# Editing a minibinder against tektin

The target was tektin from Rotaria sp. Silwood1, possibly a single domain of it: MKQAIECTRRSFDRHIYESKQAKQKLEDQLYDIDLLINQLEENIKNTEKGIHDKEQYLKLTRTRLDIRHKRPNVDLFYNAPQKCLIEEIRVIECQIQKRQEHLAESDVGLRNLNPDKLILEKDIETKTNTIFVDEVECNESLRRLISVEDW

The starting design was a 68-residue minibinder: SDELEEIPIQIIKQIIEVLERLNKIEPEEDNSSPEERAKYAKEEEEFFKQLKKLLKNLPPVWEKMDNQ

Folding the sequences together gives this model.
Amino acid sequence: MKQAIECTRRSFDRHIYESKQAKQKLEDQLYDIDLLINQLEENIKNTEKGIHDKEQYLKLTRTRLDIRHKRPNVDLFYNAPQKCLIEEIRVIECQIQKRQEHLAESDVGLRNLNPDKLILEKDIETKTNTIFVDEVECNESLRRLISVEDW
Amino acid sequence: SDELEEIPIQIIKQIIEVLERLNKIEPEEDNSSPEERAKYAKEEEEFFKQLKKLLKNLPPVWEKMDNQ
């Protein structure tokens, strides 16, 4: 009777320990994916703000160029200042485009990560329920064995 | 099988590191001189390229654990 109780307890303890280790691994992975999603969302927001700020600056620079085109070439070296403004516009437009491409790639990444997070959350919930049921079954089996022995 | 699980984790951690660097650059860019802003913009573009490559190499992390 005592040997049967010890064998039963050892078998349950090993199974429950292995299940808890598997659950912990899933929780560690969920933490990493959740951190990645949060950082990616923050970067998307920051990149969108950066594009907006560059667009506002671009609007001002284009207005300055338009004003210069409406005036005679009396105040400035026409070719040098105009060339600098045109170059600045081209650089900012390129920066905006590269950041828009980054947003597109980041949105795809986020769309792929969200389903992975949901699947992992479901797997953790399932493992948690299994561990609970196994612990309840272990306690009931040991209670029955101990109760018989008290006779 | 353990090696496959470590590969996705390493890629995830590399992506997080790149994103942390990117998220620090924007505040510094706003408060910088024009020359410094050009430097930050170029650095940011290099991190965008690195992030694009890392995101392409990230398989669906849980495709192996899906339904099969």
């Amino acid at each position: 009777m005592k040997q049967a109780i010890e064998c039963t307890r050892r078998s349950f303890d090993r199974h429950i320990y292995e299940s808890k280790q598997a659950k912990q691994k899933l929780e560690d992975q969920l933490y990493d994916i959740d951190l990645l999603i949060n950082q990616l969302e923050e970067n998307i927001k920051n990149t969108e703000k950066g594009i907006h700020d560059k667009e506002q600056y671009l609007k001002l620079t284009r207005t300055r160029l338009d004003i210069r085109h409406k005036r005679p070439n009396v105040d400035l070296f026409y070719n040098a200042p105009q060339k600098c403004l045109i170059e600045e516009i081209r650089v900012i437009e390129c920066q905006i485009q590269k950041r828009q491409e980054h947003l597109a790639e980041s949105d795809v990444g986020l769309r792929n990560l969200n389903p992975d997070k949901l699947i992992l959350e479901k797997d953790i919930e399932t493992k948690t329920n299994t561990i609970f049921v196994d612990e309840v079954e272990c306690n009931e089996s040991l209670r029955r064995l101990i109760s018989v022995e008290d006779w | 099988s353990d090696e496959l699980e470590e590969i996705p984790i390493q890629i995830i951690k590399q992506i997080i590191e790149v994103l942390e660097r990117l998220n620090k650059i924007e505040p510094e860019e706003d408060n910088s001189s024009p020359e410094e802003r050009a430097k930050y913009a170029k650095e940011e573009e290099e991190f965008f390229k690195q992030l694009k490559k890392l995101l392409k190499n990230l398989p669906p992390v849980w495709e192996k654990m899906d339904n099969q």

The site lay along the target's helices. The binder's first helix ran past target Asp32, Leu36, Gln39, Leu40 and Asn43, while its second reached from target Lys98, Arg99 and His102 to Asp116. All structures and outcomes here are a model's predictions, untested by experiment. Each round made substitutions in the best binder so far, called the template.

1. Isoleucine 15, which lay against target Leu36, was changed to alanine, and tryptophan 62, against target Gln29, Ile33 and Asp116, to leucine. The modelled interaction got stronger, and this became the template. Ala15 still met Leu36, while Leu62 had no stable partner. The binder shifted, bringing its Lys13 and Ile16 against target Asp32. Smaller side chains may have let it settle better, though neither substitution can be credited alone.

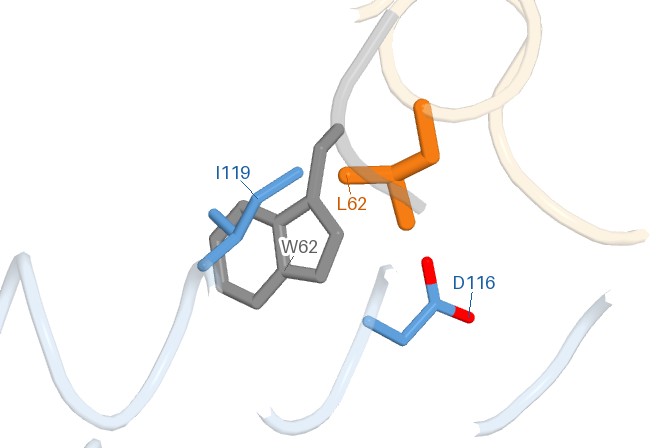
Tryptophan 62 to leucine near target Asp116 and Ile119, with the old binder overlaid on the new pose, the old side chain gray, the new one orange and target residues blue. In every panel, a dashed line is a polar contact in that particular model; the description keeps to bonds found in a majority of the models.

2. Glutamate 29, salt-bridged to target Lys54, went to alanine, and leucine 58, resting on target Asn112, to glutamate. By the model, this variant was far less likely to bind. Both contacts vanished and the binder shifted. Either the lost charge pair or the loss of a nonpolar contact could have been responsible.

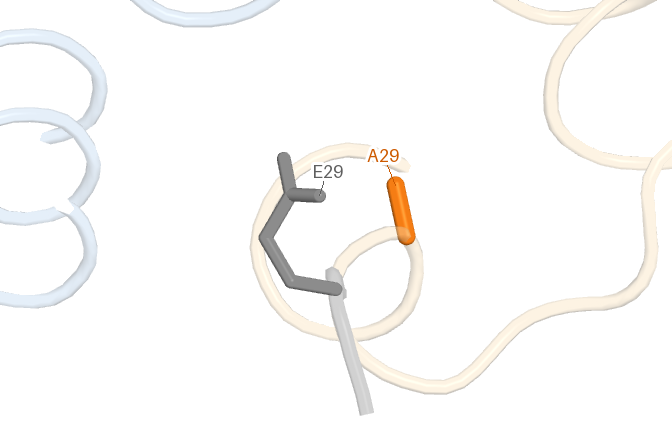
Glutamate 29 to alanine, with the old binder overlaid on the new pose.

3. This round changed isoleucine 9 to glutamate, isoleucine 12 to lysine and leucine 58 to proline. Ile9 had touched target Gln29, Ile12 target Asp32, Ile33 and Leu36, and Leu58 target Asn112. The set was expected to hurt badly. No reliable placement emerged, perhaps because lysine brought charge to a hydrophobic patch or proline disrupted the second helix.

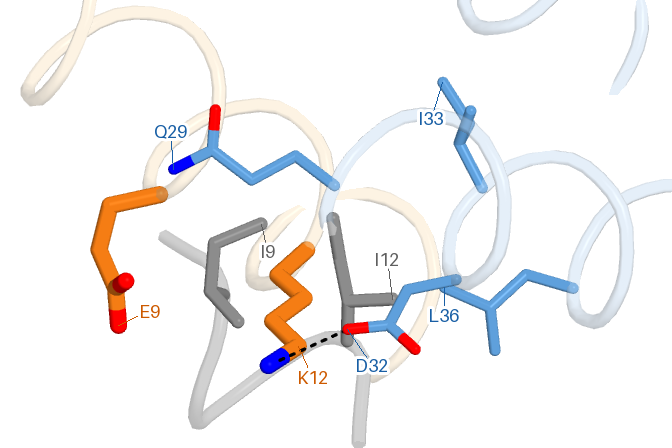
Isoleucine 12 to lysine and isoleucine 9 to glutamate, near target Gln29, Asp32, Ile33 and Leu36.

4. Leucine 22, which only grazed target Asn43, became glutamate. The modelled interaction got much weaker, and the binder's position became uncertain. So slight a contact does not explain the loss; the leucine may have supported the binder's own fold.

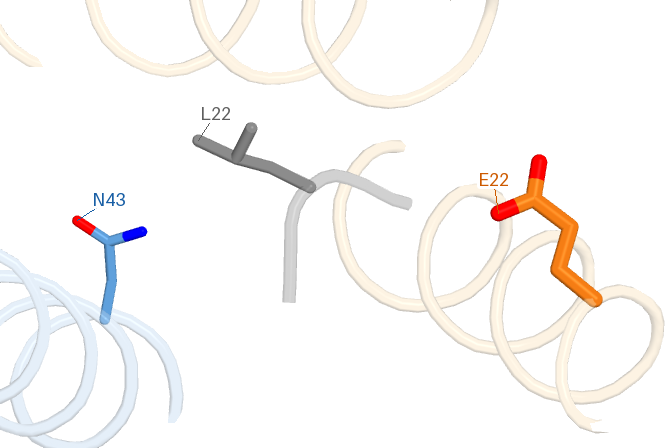
Leucine 22 to glutamate beside target Asn43, overlaid on the template's pose.

5. Leucine 54, lightly touching target Leu36 and Leu113, was changed to phenylalanine, and leucine 62, with no lasting contact, to glutamate. Binding became far less likely, by the model, which found no convincing arrangement. The ring may have crowded the interface, or the glutamate may have been repelled by target Asp116.

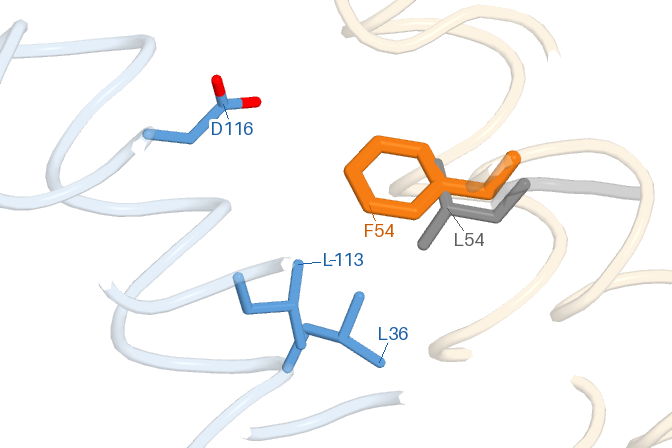
Leucine 54 to phenylalanine, with target Leu36, Leu113 and Asp116.

6. Lysine 13, which leaned on target Asp32, went to asparagine. The modelled interaction was about as strong as before, and the template stayed. Asn13 only brushed Asp32, but in the shifted pose binder Glu45 gained a salt bridge to target Lys98. Gains and losses seem to have cancelled.

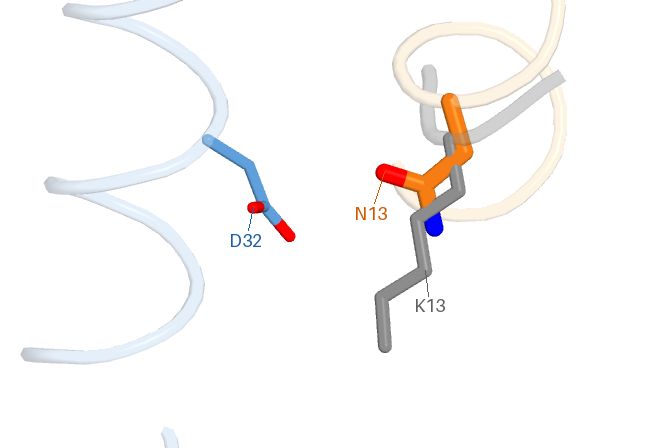
Lysine 13 to asparagine beside target Asp32.

7. Glutamate 20, lying against target Gln39, became glutamine. This was expected neither to help nor to hurt, and was not kept. The similarly shaped glutamine held the same contact, suggesting that the charge mattered little.

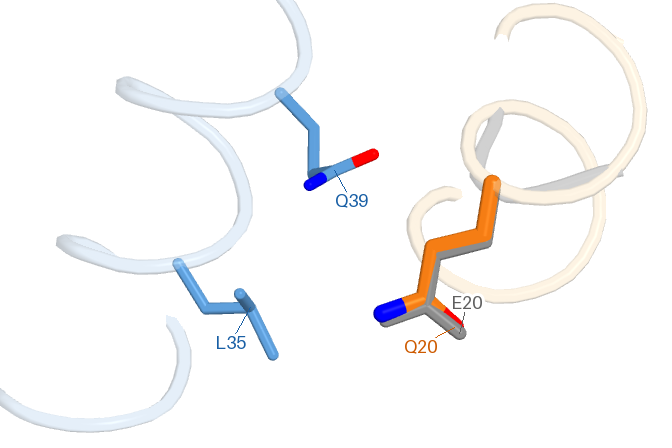
Glutamate 20 to glutamine near target Leu35 and Gln39.

8. The substitutions were leucine 19 to lysine, leucine 54 to arginine and methionine 65 to lysine. Leu19 had nestled against target Gln39, Leu40 and Asn43, Leu54 had skimmed target Leu36 and Leu113, and Met65 had no regular partner. The modelled interaction weakened sharply, leaving no trustworthy pose. Placing charges beside the target's leucines was a plausible cause.

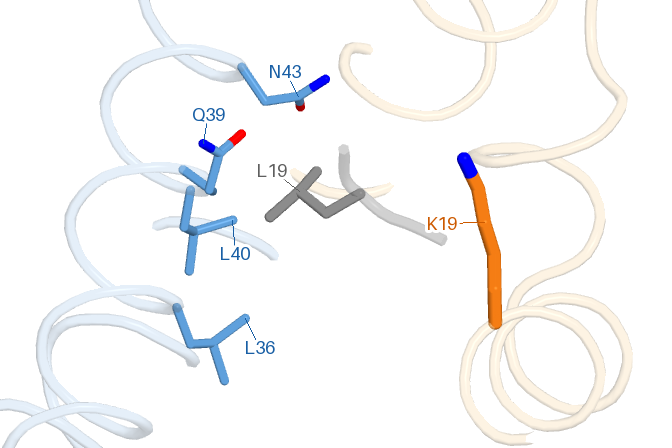
Leucine 19 to lysine on the template's pose, with target Leu36, Gln39, Leu40 and Asn43.

9. Leucine 51, against target Gly109, went to isoleucine, and leucine 54, at the edge of target Leu36 and Leu113, to lysine. The design was much less likely to bind, by the model. It adopted a different pose in which neither new residue held a contact. Position 54 may need leucine's size and nonpolar character, although it was never changed alone.

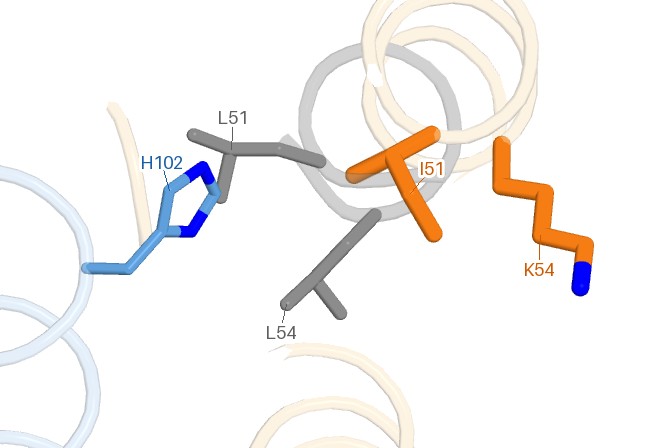
Leucine 51 to isoleucine and leucine 54 to lysine, with target His102 and the old binder overlaid on the new pose.

10. Isoleucine 16 was changed to arginine, lysine 52 to alanine and proline 59 to histidine. Ile16 had covered target Asp32, Leu35 and Leu36, Lys52 had formed a salt bridge with target Glu105, and Pro59 had no stable contact. The modelled interaction strengthened, and all three entered the template. Arg16 paired with Asp32 and lay along target Leu35, Leu36 and Gln39, His59 met target Asn112, and Ala52 scarcely reached Glu105. Arginine's long stem and charged tip may have suited this mixed patch, and removing proline may have steadied the helix, but the effects could not be separated.

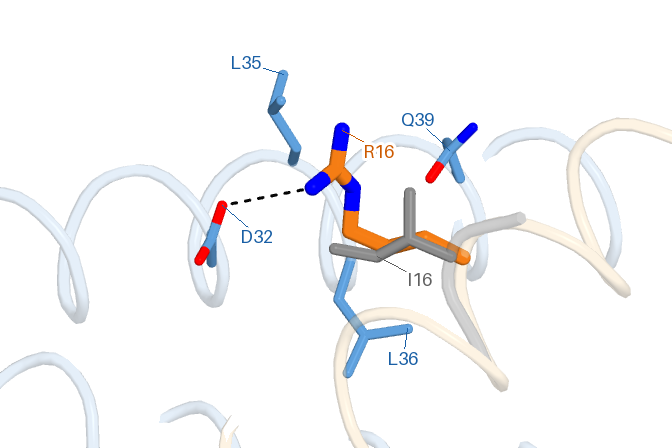
Isoleucine 16 to arginine among target Asp32, Leu35, Leu36 and Gln39.

11. Phenylalanine 48, set against target Arg99 and His102, became tyrosine, and aspartate 66, just reaching target Ile119, became serine. The pair was expected to hurt and was dropped. Tyr48 hydrogen-bonded to target Thr47 but left Arg99, and salt bridges to target Asp32 and Lys98 disappeared. Ser66 kept the same faint contact, so accommodating the tyrosine's hydroxyl may have been the cost.

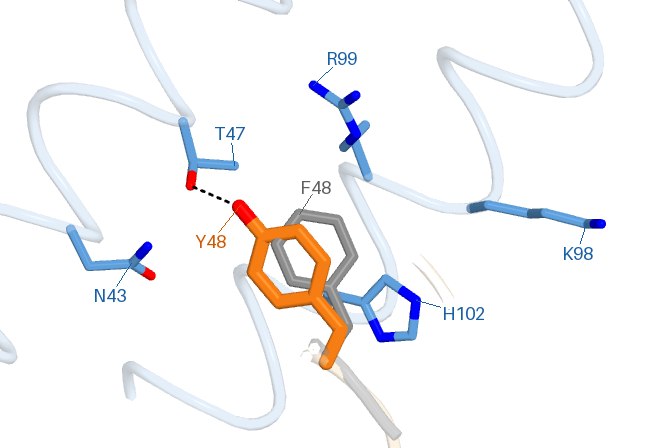
Phenylalanine 48 to tyrosine, with target Thr47, Arg99 and His102.

12. Glutamate 5 went to isoleucine, glutamate 29 to glutamine and alanine 41 to phenylalanine. Glu5 and Ala41 had made backbone hydrogen bonds with target Gln29 and Arg99, respectively; Ala41 also touched target Gln95, and Glu29 now had no firm partner. By the model, binding was about equally likely, so the template stood. Phe41 reached target Gln95 and Lys98, but Ile5 made only glancing contacts and binder Ile12 left target Leu36, possibly an even trade.

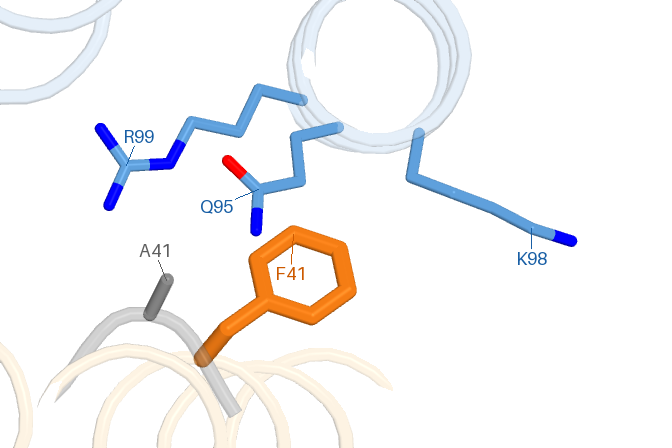
Alanine 41 to phenylalanine near target Gln95, Lys98 and Arg99.

13. Proline 8, which had no consistent contact with the target, was changed to alanine. The result was more likely to bind, by the model, and became the template. Ala8 was no more engaged, so contacts do not explain the gain. Alanine probably favored the first helix, since proline lacks the backbone hydrogen used in helical hydrogen bonds.

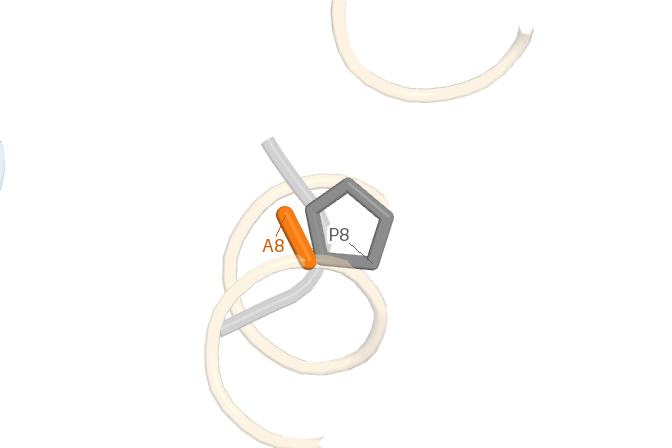
Proline 8 to alanine, with no target residue near enough to show.

14. Glutamate 29, still without a partner, became glutamine, and alanine 41, beside target Gln95 and Arg99, became phenylalanine. The modelled interaction hardly changed, and neither was kept. Phe41 added contact with target Lys98 while binder Glu45 lost its salt bridge there, so the ring may simply have displaced another interaction.

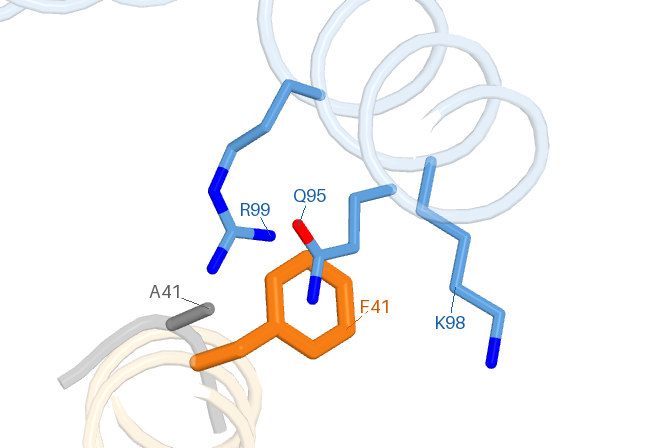
Alanine 41 to phenylalanine, with target Gln95, Lys98 and Arg99.

15. This round changed leucine 19 to isoleucine, glutamate 26 to glutamine and lysine 49 to glutamate. Only Leu19 had held steady contacts, with target Gln39, Leu40 and Asn43. The set was expected to make little difference, and the template remained. Ile19 kept Gln39 and Leu40 but lost Asn43, while Gln26 hydrogen-bonded to target Asn43 and Thr47, perhaps compensating.

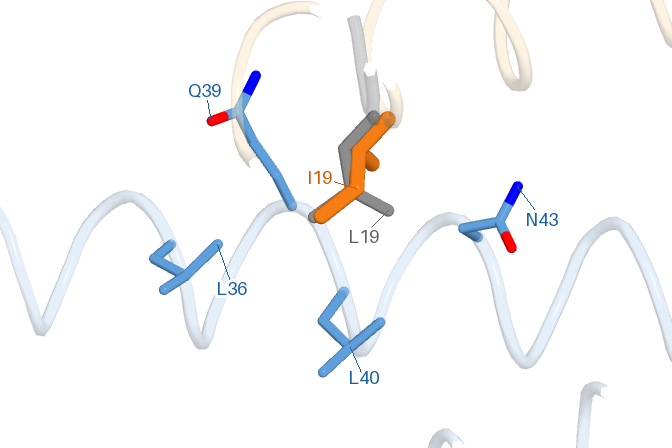
Leucine 19 to isoleucine among target Leu36, Gln39, Leu40 and Asn43.

16. Arginine 16 went to tryptophan, asparagine 23 to tyrosine and leucine 62 to arginine. In this template, Arg16 lay along target Leu35 and Leu36 and hydrogen-bonded to Gln39, Asn23 hydrogen-bonded to target Gln39, Asn43 and Asn46, and Leu62 touched target Asp116. The modelled interaction became far weaker, with no dependable pose. The bulky rings probably could not reproduce those hydrogen bonds, though any of the three substitutions could have contributed.

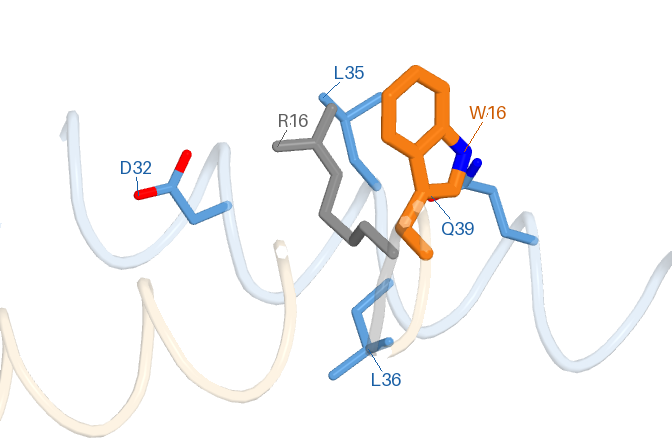
Arginine 16 to tryptophan on the template's pose, with target Asp32, Leu35, Leu36 and Gln39.

17. Alanine 41, next to target Gln95 and Arg99, became phenylalanine, and aspartate 66, touching target Ile119 near the like-charged Asp116, became histidine. The variant was about as likely to bind, by the model, and was not adopted. His66 removed the like-charge pairing and reached target Leu120. Phe41 again met target Lys98 as binder Glu45 lost that salt bridge, which may have offset any benefit.

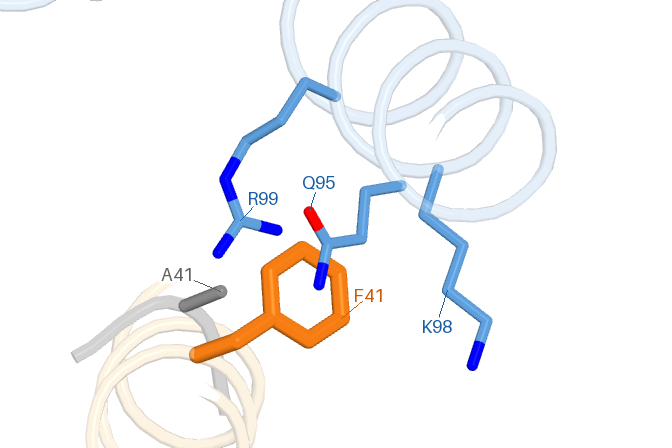
Alanine 41 to phenylalanine beside target Gln95, Lys98 and Arg99.

18. Arginine 16, stretched over target Leu35, Leu36 and Gln39, was changed to glutamate, and leucine 58, in faint contact with target Leu36 and Leu113, to methionine. Together they were expected to hurt greatly, and the binder could not be placed with confidence. Repulsion between Glu16 and target Asp32 was a likely reason, though methionine may have played a part.

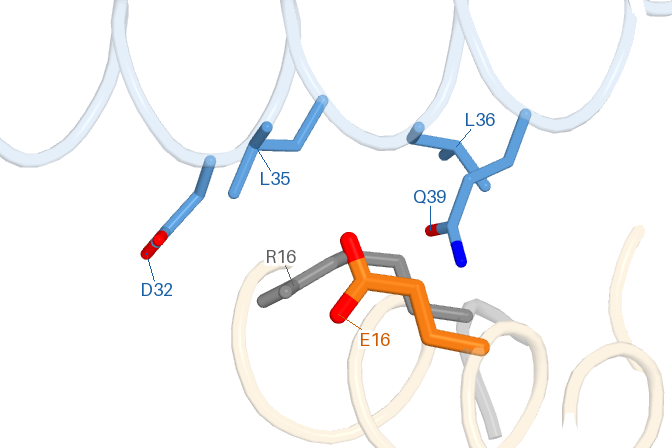
Arginine 16 to glutamate on the template's pose, with target Asp32, Leu35, Leu36 and Gln39.

The best design came from round 13 and carried the new residues Ala8, Ala15, Arg16, Ala52, His59 and Leu62. It had a confidently predicted interface and was, by the model, far more likely to bind than the start.

Its sequence was: SDELEEIAIQIIKQAREVLERLNKIEPEEDNSSPEERAKYAKEEEEFFKQLAKLLKNLHPVLEKMDNQ

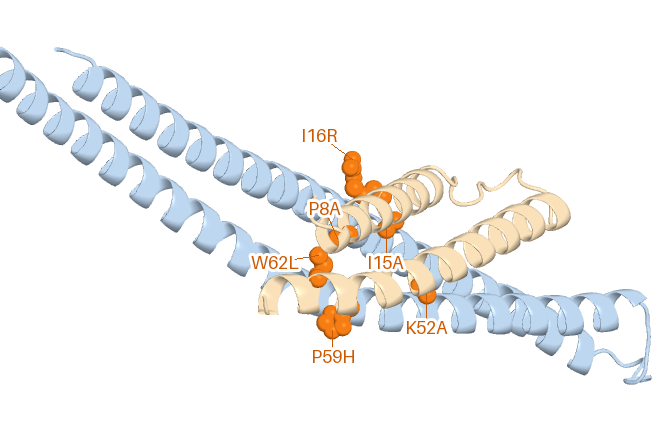
The final complex, with the target pale blue, the binder pale orange and side chains that differ from the start as orange spheres.

On the binder's first helix, the predictions favored aliphatic side chains at positions 12 and 19, against target Leu36 and Leu40, and leucine at 22. Beside them, they favored a long, positive side chain at 16, across target Leu35 and Gln39, and a small amide at 23 to hydrogen-bond with target Gln39, Asn43 and Asn46. On the second helix, the preferred design held glutamates at 44 and 45 opposite the target's Lys98 and Arg99 patch, phenylalanine at 48 against target Arg99 and His102, leucine at 55 on target Leu40, and histidine at 59 on target Asn112.

The predictions also favored helices with fewer prolines and keeping the leucines at binder positions 54 and 58, despite their light contacts. Extra bulk at 41 brought no net gain. Variants with charge at 12, 19, 22, 54 or 58, an acid at 16, or large rings at 16 and 23 all fared much worse in the model, although of these only glutamate at 22 was tested alone.